The target is an anti-sigma factor antagonist from Ectothiorhodospiraceae.

Target sequence: MQVNEETIDGVLVVSPAGRLDSNTSPEFEAHLFQRMEEHPSLVIRFGDVDYISSAGLRVMLMTAKKVKQNGGRLVLCEIGDPIREVFEISGFLTILEVCDDPRGAVERVNA

Starting antibody Fv, with heavy and light chains each numbered sequentially: VH: QITLKESGPTLVKPTQTLTLTCTFSGFSLSERGIAVSWIRQPPGKALEWLASIYFSDKKRYNPSLKSRLTVTKDTSKNQVVLTMTNMDPVDTATYYCARISFLTIDYWGQGTLVTVSS VL: DIQMTQSPSSLSTSVGDRVTITCRASQDISGYLAWYQQKPGKAPKLLIYDADTLQSGVASRFSGSGSGTDFTFTISSLQPEDVATYFCQQSLKLPPTFGQGTKLEIK

A model of the two together, with the target as the first chain:
């Protein structure tokens, strides 16, 4: 699984590509948790994510918990179908903060 | 051990309101990613999803039955309650409550048969 | 609503045989499909989720595959305790919908 990063206005923006499934989720979780040692807040861009399984959803939940423990903020953006449908039907939109684009997400993190 | 058990009347007259209670143990509906769902199975027919209530108190209903259904929870009692109004003989079915963990129904109650007849 | 069509409706075969059941969705459901086993008078039991992932505690002779609209459930070597009805279920679109079931019997 390919993961790209950039910093926008002091905020780490992480862009995973492909599938967040049982094969890729452990590596992605390890990557995020390492990065959170230096970055208490995160933006994650879902624009290139094609699929998210129960394993991927668990990673999002664990990341949100860790960010909150660090006193930071997690914002997701660029969520299209079918990923948006999965978040809606699983009830995860009630616990995950979502924006349309990365600029808006960074503004929320810095607010 | 995760368990769920349905309770309520087994015989209901047409037009009456059915109230079923799901009592569960081994998990809490306050756990993130958890929901409780109601599913029914008419004799000899496919399973039909009715409603779900999530840890967040989000509620979802089958659109074809939405006007007749209400689902509520009491987290302190580990209970979920389904109410279905205006019962009809076609609603005769086994009613199950079940746990959703993230995207998956992973544990089911044993079910209770509800017969609707005059 | 997404229609889930199973094939065959019933199947009678011998212990040790390979069993294949298919499920077709009327719309693309990606990999958001589960398989359940239901024995007479019992509640359904989850076997496979996310199309191909075996639930904890389920025997390895059960497997699933597919994505999009076409999905396959397989029992590699049928055992006497596998007599049951098997259902598929999609979880991508509201309402979640179930296949009509496949009744499996031993000759």
């Amino acid at each position: 699984m390919q993961v790209n990063e950039e910093t926008i206005d002091g905020v780490l923006v992480v862009s995973p590509a492909g599938r967040l499934d049982s094969n890729t989720s452990p590596e992605f979780e390890a990557h995020l948790f390492q990065r959170m040692e230096e970055h208490p807040s995160l933006v994650i861009r879902f624009g290139d994510v094609d699929y998210i399984s129960s394993a991927g959803l668990r990673v999002m939940l664990m990341t949100a918990k860790k960010v909150k423990q660090n006193g930071g903020r997690l914002v997701l953006c660029e969520i299209g179908d079918p990923i948006r449908e999965v978040f809606e039907i699983s009830g995860f939109l009630t616990i995950l903060e979502v924006c349309d684009d990365p600029r808006g997400a960074v503004e929320r993190v810095n607010a | 051990q995760i368990t769920l058990k349905e309770s309520g009347p087994t015989l209901v007259k047409p037009t009456q309101t059915l109230t079923l209670t799901c009592t569960f143990s081994g998990f809490s509906l306050s756990e993130r990613g958890i929901a409780v769902s109601w599913i029914r199975q008419p004799p000899g027919k496919a399973l039909e999803w009715l409603a779900s209530i999530y840890f967040s108190d989000k509620k979802r209903y089958n659109p074809s039955l939405k006007s007749r259904l209400t689902v509520t929870k009491d987290t302190s009692k580990n209970q979920v309650v389904l109410t279905m109004t205006n019962m009809d003989p076609v609603d005769t079915a086994t009613y199950y409550c079940a746990r959703i963990s993230f995207l998956t129904i992973d544990y089911w109650g044993q079910g209770t048969l509800v017969t609707v007849s005059s | 609503d997404i229609q889930m069509t199973q094939s065959p409706s019933s199947l009678s075969t011998s212990v040790g045989d390979r069993v294949t059941i298919t499920c077709r969705a009327s719309q693309d459901i990606s990999g958001y499909l589960a398989w359940y086993q239901q024995k007479p008078g019992k509640a359904p039991k989850l076997l496979i989720y996310d199309a191909d992932t075996l639930q904890s505690g389920v025997a390895s002779r059960f497997s699933g595959s597919g994505s999009g609209t076409d999905f396959t459930f397989t029992i590699s070597s049928l055992q006497p305790e596998d007599v049951a009805t098997y259902f598929c279920q999609q979880s991508l679109k509201l309402p979640p919908t179930f296949g009509q079931g496949t009744k499996l019997e031993i000759k």

All structures and binding effects described here are computed predictions, not measurements.

## Step 1: Two aromatic rings

Heavy F102 lies against target S54, L57, R58, L61 and F92. Light Y32 contacts target Y51, I52 and V86 and hydrogen-bonds to the I52 backbone. What does heavy F102S + light Y32W do?

Result: Predicted binding is greatly reduced, and the starting design remains the incumbent, the best so far. No reliable pose emerges. Losing the phenylalanine's broad contact is a plausible cause, though neither mutation is isolated.

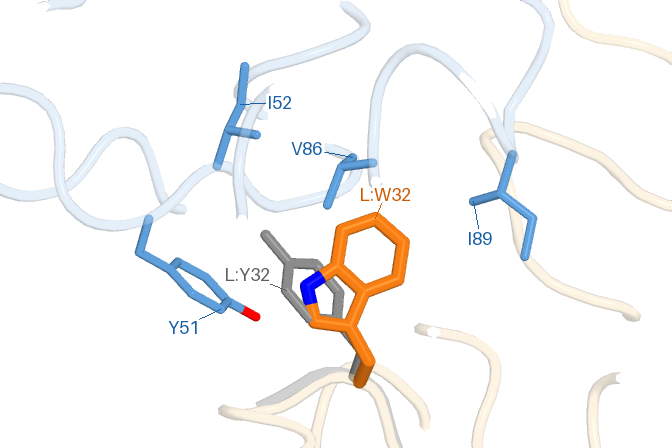
Light Y32W overlaid on the incumbent's pose near target Y51, I52 and V86, with the old side chain gray, the new one orange and target residues blue. Each close-up shows one of several predicted models, with close polar atoms joined by dashes; the text counts only contacts that most of the models share.

## Step 2: Polar groups in CDR-H3

Next to heavy F102, heavy L103 touches target L57 and V86. How does heavy F102Y + L103D fare?

Result: Predicted binding is about unchanged, and the incumbent stays. The antibody sits differently: heavy Y102 meets target L61, A64, K65, K68 and I95, while heavy D103 touches target L61 and forms a salt bridge with K65. These contacts may compensate for the old ones.

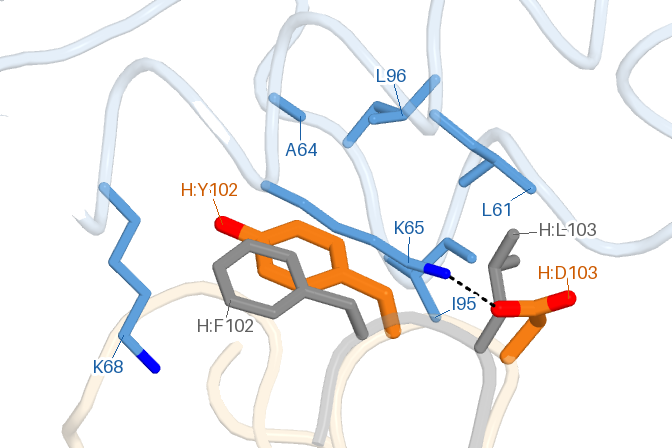
Heavy F102Y + L103D near target L61, K65 and K68, with the incumbent overlaid on the new pose.

## Step 3: A larger ring

Heavy F102 touches five target residues, including L57, L61 and F92. What about enlarging it with heavy F102W alone?

Result: Computed binding goes down sharply, leaving no dependable pose. Tryptophan is also aromatic, so the likely difficulty is its size or shape.

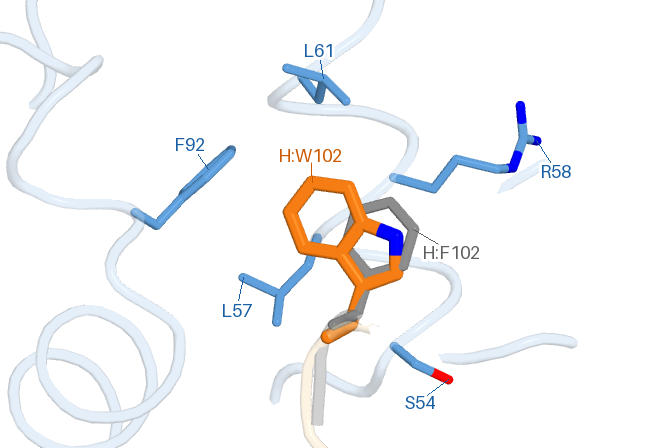
Heavy F102W among target S54, L57, R58, L61 and F92.

## Step 4: A hydroxyl and a ring

Heavy F55 rests on target I95, and light L94 grazes target I89. What follows from heavy F55Y + light L94F?

Result: The predicted effect is strongly negative, and the antibody cannot be placed with confidence. Burying a hydroxyl or crowding in a ring could each be costly; this pair cannot tell us which.

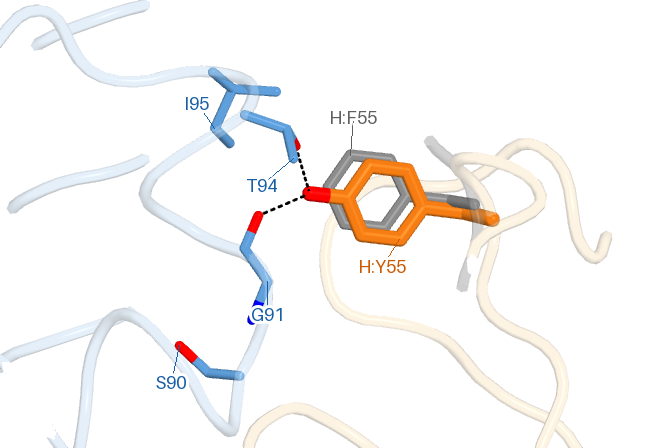
Heavy F55Y beside target S90, G91, T94 and I95.

## Step 5: An amide in CDR-H2

Heavy Y54 hydrogen-bonds to the backbone of target I89 and leans on S90. How does heavy Y54Q compare?

Result: Predicted binding is essentially unchanged, so the mutation is not kept. Glutamine preserves the hydrogen bond but loses the target S90 contact, suggesting that the ring adds little.

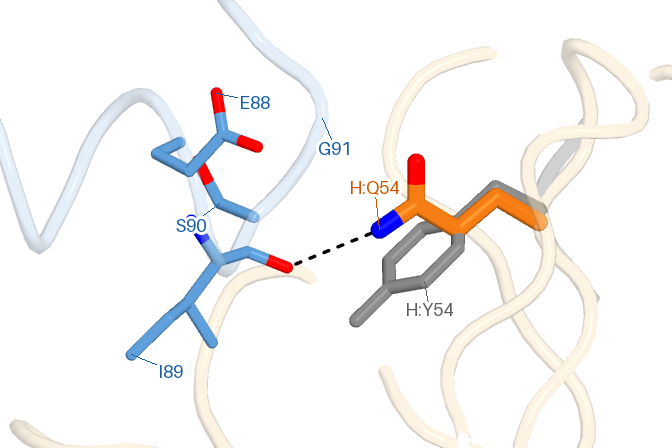
Heavy Y54Q beside target E88, I89, S90 and G91.

## Step 6: Leucine and arginine

Light Y32 covers target Y51, I52 and V86, whereas light S91 only brushes target I89. Where does light Y32L + S91R lead?

Result: Computed binding stays about level, and the incumbent holds. In a different pose, light L32 skims target L61 and F92, and light R91 lies near the like-charged target K65. These contacts do not explain the tie.

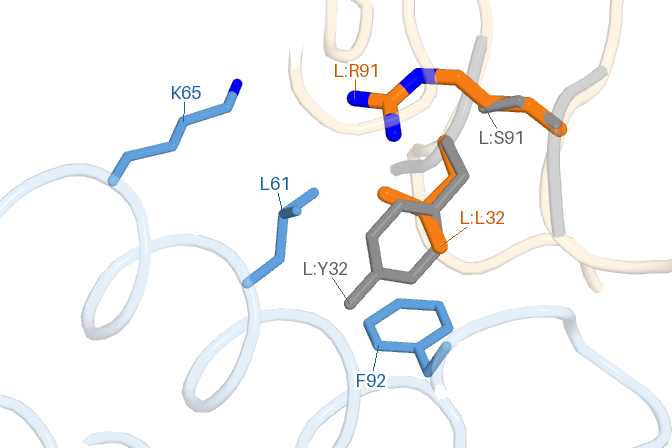
Light Y32L + S91R near target L61, K65 and F92, with the incumbent overlaid on the new pose.

## Step 7: Moving a negative charge

Light D50 touches target S53, beside the target I52 backbone to which light Y32 bonds. What would you expect of light Y32E + D50Q?

Result: Predicted binding is reduced by a large margin, with no trustworthy pose. Glutamate probably suits the tyrosine's largely nonpolar surroundings poorly, although light D50Q may contribute.

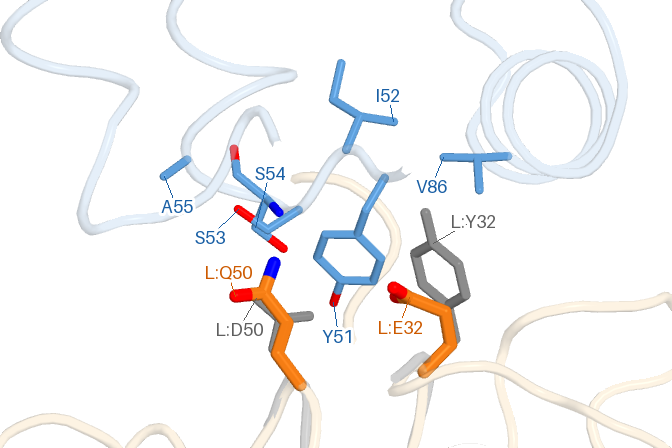
Light Y32E + D50Q overlaid on the incumbent's pose near target Y51, I52, S53 and V86.

## Step 8: A charge in CDR-L3

Light L92 sits against target P82. What happens with light L92R?

Result: Computed binding goes up sharply, and this variant becomes the incumbent. Arginine forms a salt bridge with target E85, the likely source of the gain, since leucine offers that acid no partner. Light L94 also settles onto target I89, while light K93 loses its packing against target E85.

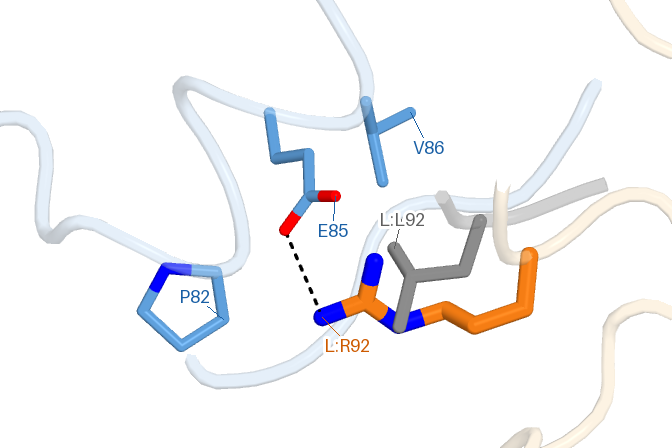
Light L92R near target P82, E85 and V86.

## Step 9: Two light-chain loops

Light T53 scarcely reaches target S22, and light P96 has no consistent target contact. Does light T53N + P96F matter?

Result: Predicted binding is improved, and both mutations are carried forward. Light N53 hydrogen-bonds to target S22, and light F96 replaces light L94 against target I89. Heavy Y54 and F55 gain contacts with target I89 and G91, respectively. The hydrogen bond, the nonpolar packing or both could be responsible.

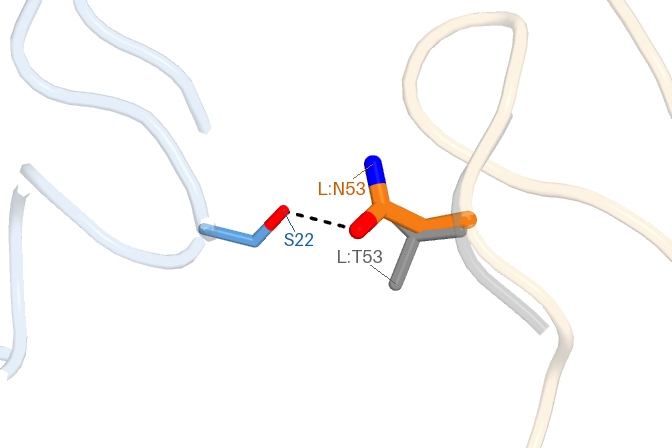
Light T53N beside target S22.

## Step 10: Three heavy-chain positions

Heavy R32 touches target L61 and I95, close to the positive K68. Heavy Y54 contacts target I89 and S90, bonding to the I89 backbone, and heavy R60 bonds to the target E88 backbone. What comes of heavy R32P + Y54D + R60H?

Result: The predicted effect is positive, and all three join the incumbent. Heavy P32 retains target L61 and light L94 regains target I89, but heavy D54 and H60 make only glancing contacts. Both hydrogen bonds disappear. Relief of repulsion near target K68 may outweigh that loss, though no single mutation can be credited.

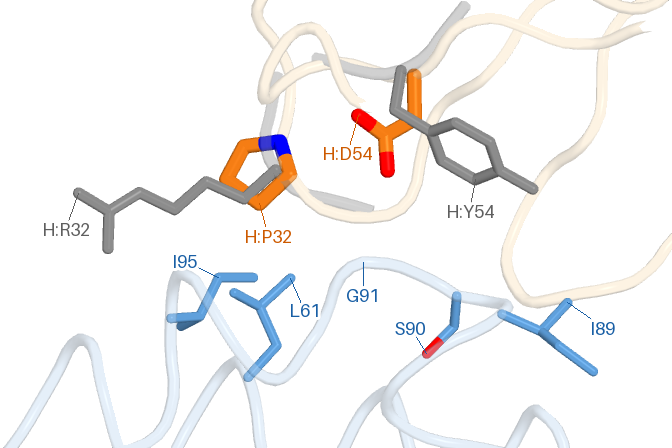
Heavy R32P + Y54D near target L61, I89, S90 and I95.

## Step 11: A tyrosine and two glutamines

Light D50 now hydrogen-bonds to the side chain and backbone of target S54. Light S91 grazes target I89, and light R92 touches target P82 and pairs with E85. How does light D50Y + S91Q + R92Q fare?

Result: Computed binding goes down. Light Y50 lies against target S53 and S54, light Q91 finds no steady partner, and light Q92 bonds to the target P82 backbone. Losing the salt bridge and both aspartate hydrogen bonds probably costs more than the new contacts return, though packing also shifts elsewhere.

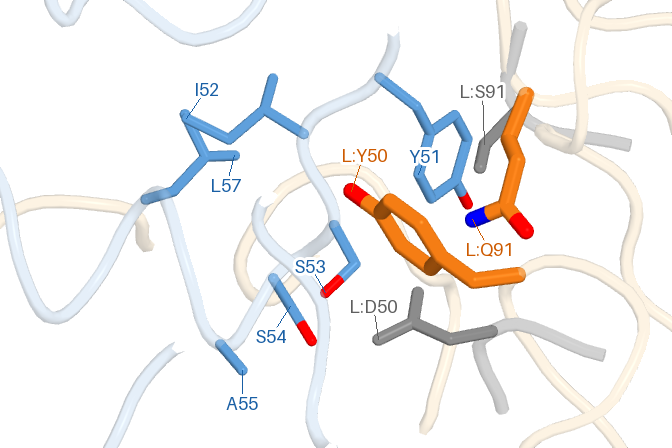
Light D50Y + S91Q near target Y51, S53, S54 and L57.

## Step 12: Acids for leucines

Heavy L103 contacts target L57, I89 and S90, and light L94 also meets target I89. What does heavy L103E + light L94D do?

Result: Predicted binding is greatly reduced, and no convincing pose remains. Burying acids against this mostly nonpolar patch is the likely penalty. The acid at heavy 103 in step 2 differs in having a lysine partner in another pose.

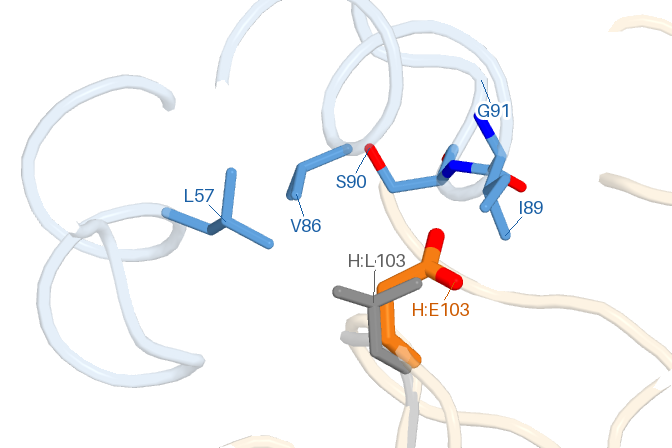
Heavy L103E overlaid on the incumbent's pose near target L57, V86, I89 and S90.

## Step 13: Two threonines

Neither heavy S30 nor heavy I100 consistently touches the target. What is the effect of heavy S30T + I100T?

Result: The predicted effect is roughly neutral, and the incumbent stays. Neither threonine makes a steady contact, which probably explains the tolerance, although heavy L103 loses target S90.

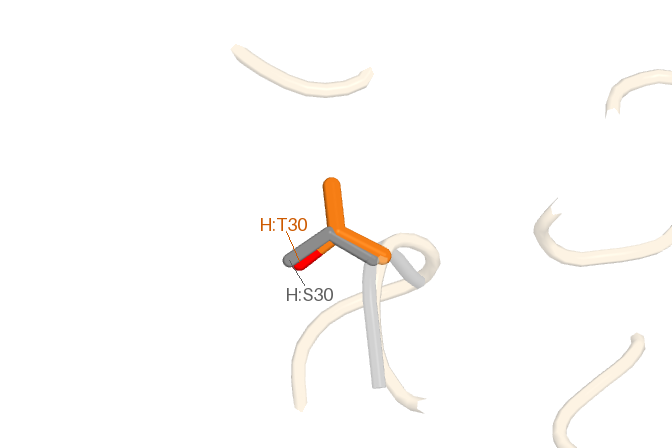
Heavy S30T, with no target residue close enough to draw.

## Step 14: An acid in CDR-H1

Heavy P32 rests on target L61. Which way, if any, does heavy P32E move things?

Result: Predicted binding is about unchanged, and proline stays. Glutamate touches target L61 and I95 and forms a salt bridge with K65. The cost of stripping water from the charges may cancel their attraction.

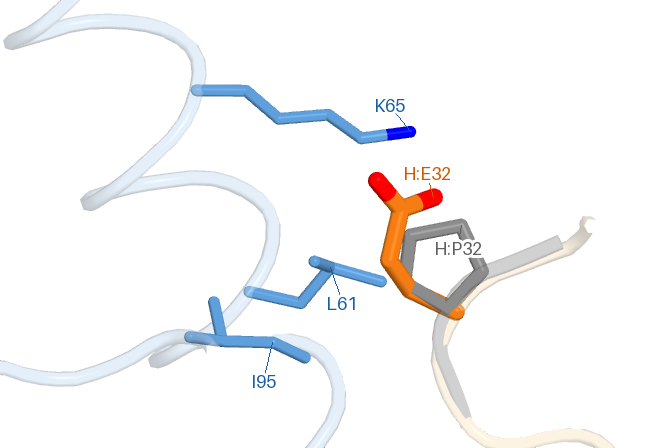
Heavy P32E near target L61, K65 and I95.

## Step 15: One larger, one smaller

Light Y32 contacts target Y51, I52 and V86, while light R92 engages target P82 and E85. What about light Y32W + R92S?

Result: Computed binding holds roughly steady, and neither mutation is kept. Light W32 preserves the bond to the target I52 backbone and spreads over Y51, S53, S54, L57 and V86, perhaps offsetting the salt bridge that serine cannot make. This tolerance of tryptophan points toward heavy F102S as the main problem in step 1.

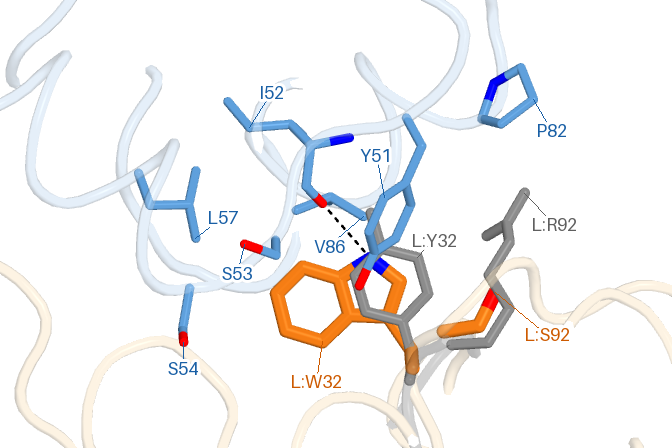
Light Y32W + R92S near target Y51, I52, L57, P82 and V86.

## Step 16: Two nonpolar replacements

Heavy K58 only brushes target E88, as light G31 does target Y51. What follows from heavy K58I + light G31A?

Result: The incumbent remains, with predicted binding practically unchanged. Light A31 packs against target Y51, heavy I58 skims target G91 and T94, and heavy S56 gains a hydrogen bond to target T94. These additions apparently bring little net benefit.

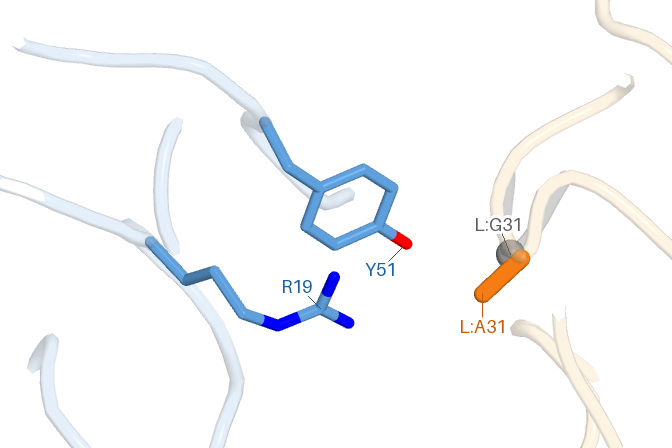
Light G31A near target R19 and Y51.

## Step 17: Redistributing rings

Heavy D54 grazes target S90 and G91, and heavy H60 grazes target E88 and I89. Light Y32 holds target Y51, I52 and V86. How does heavy D54H + heavy H60Y + light Y32I compare?

Result: The predicted effect is negative. Heavy H54 contacts target S90 and heavy Y60 bonds to the target E88 backbone, but light I32 retains only target Y51. Heavy L103 loses target I89, and light R92 loses target P82. These losses plausibly outweigh the gains, though no mutation is isolated.

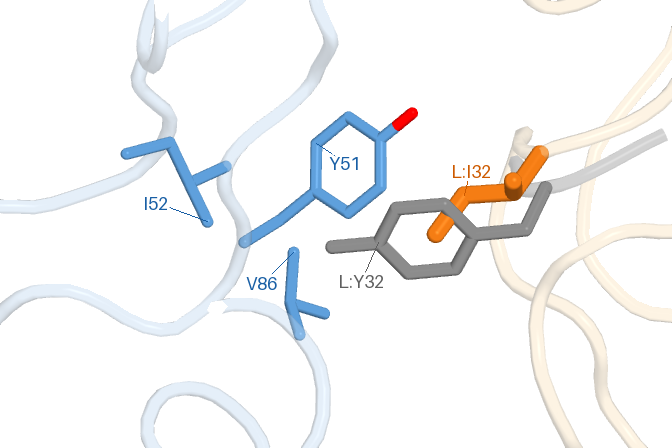
Light Y32I near target Y51, I52 and V86.

## What the target favors

The best design overall is the incumbent from step 10, carrying heavy R32P + Y54D + R60H and light T53N + L92R + P96F. Its predicted binding is greatly improved over the start, and its interface is modelled with confidence.

Final sequences: VH: QITLKESGPTLVKPTQTLTLTCTFSGFSLSEPGIAVSWIRQPPGKALEWLASIDFSDKKHYNPSLKSRLTVTKDTSKNQVVLTMTNMDPVDTATYYCARISFLTIDYWGQGTLVTVSS VL: DIQMTQSPSSLSTSVGDRVTITCRASQDISGYLAWYQQKPGKAPKLLIYDADNLQSGVASRFSGSGSGTDFTFTISSLQPEDVATYFCQQSRKLPFTFGQGTKLEIK

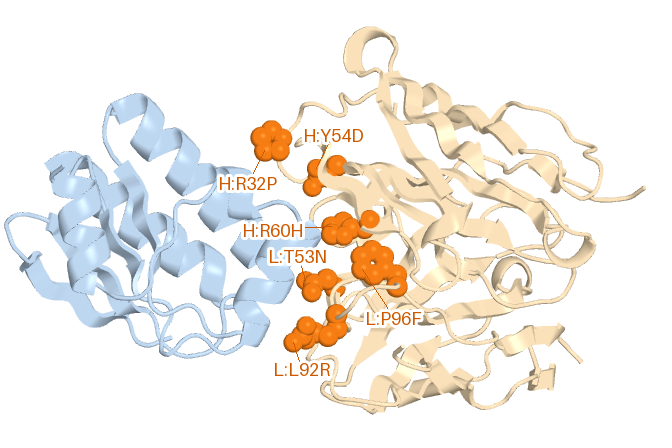
The whole final complex, with the target pale blue, the binder pale orange and side chains that differ from the start as orange spheres.

The predictions favor a nonpolar core: phenylalanine at heavy 102 against target L57, L61 and F92, phenylalanine at heavy 55 against target I95, and heavy L103, light L94 and light F96 around target I89. In this pose, light 32 appears to prefer an aromatic residue that can hydrogen-bond to the target I52 backbone.

Around that core they favor matched polar partners. The clearest is arginine at light 92 opposite target E85, which also pairs with light K93. Light D50 at target S54 and light N53 at target S22 have support only from combined mutations. Heavy 32, near the target's lysines, accepts proline or glutamate, and heavy 54 needs no ring.

The predictions argue against tryptophan at heavy 102 and, less directly, against serine there, unpaired acids on the nonpolar core, and giving up the bonds to target S54 and E85 together.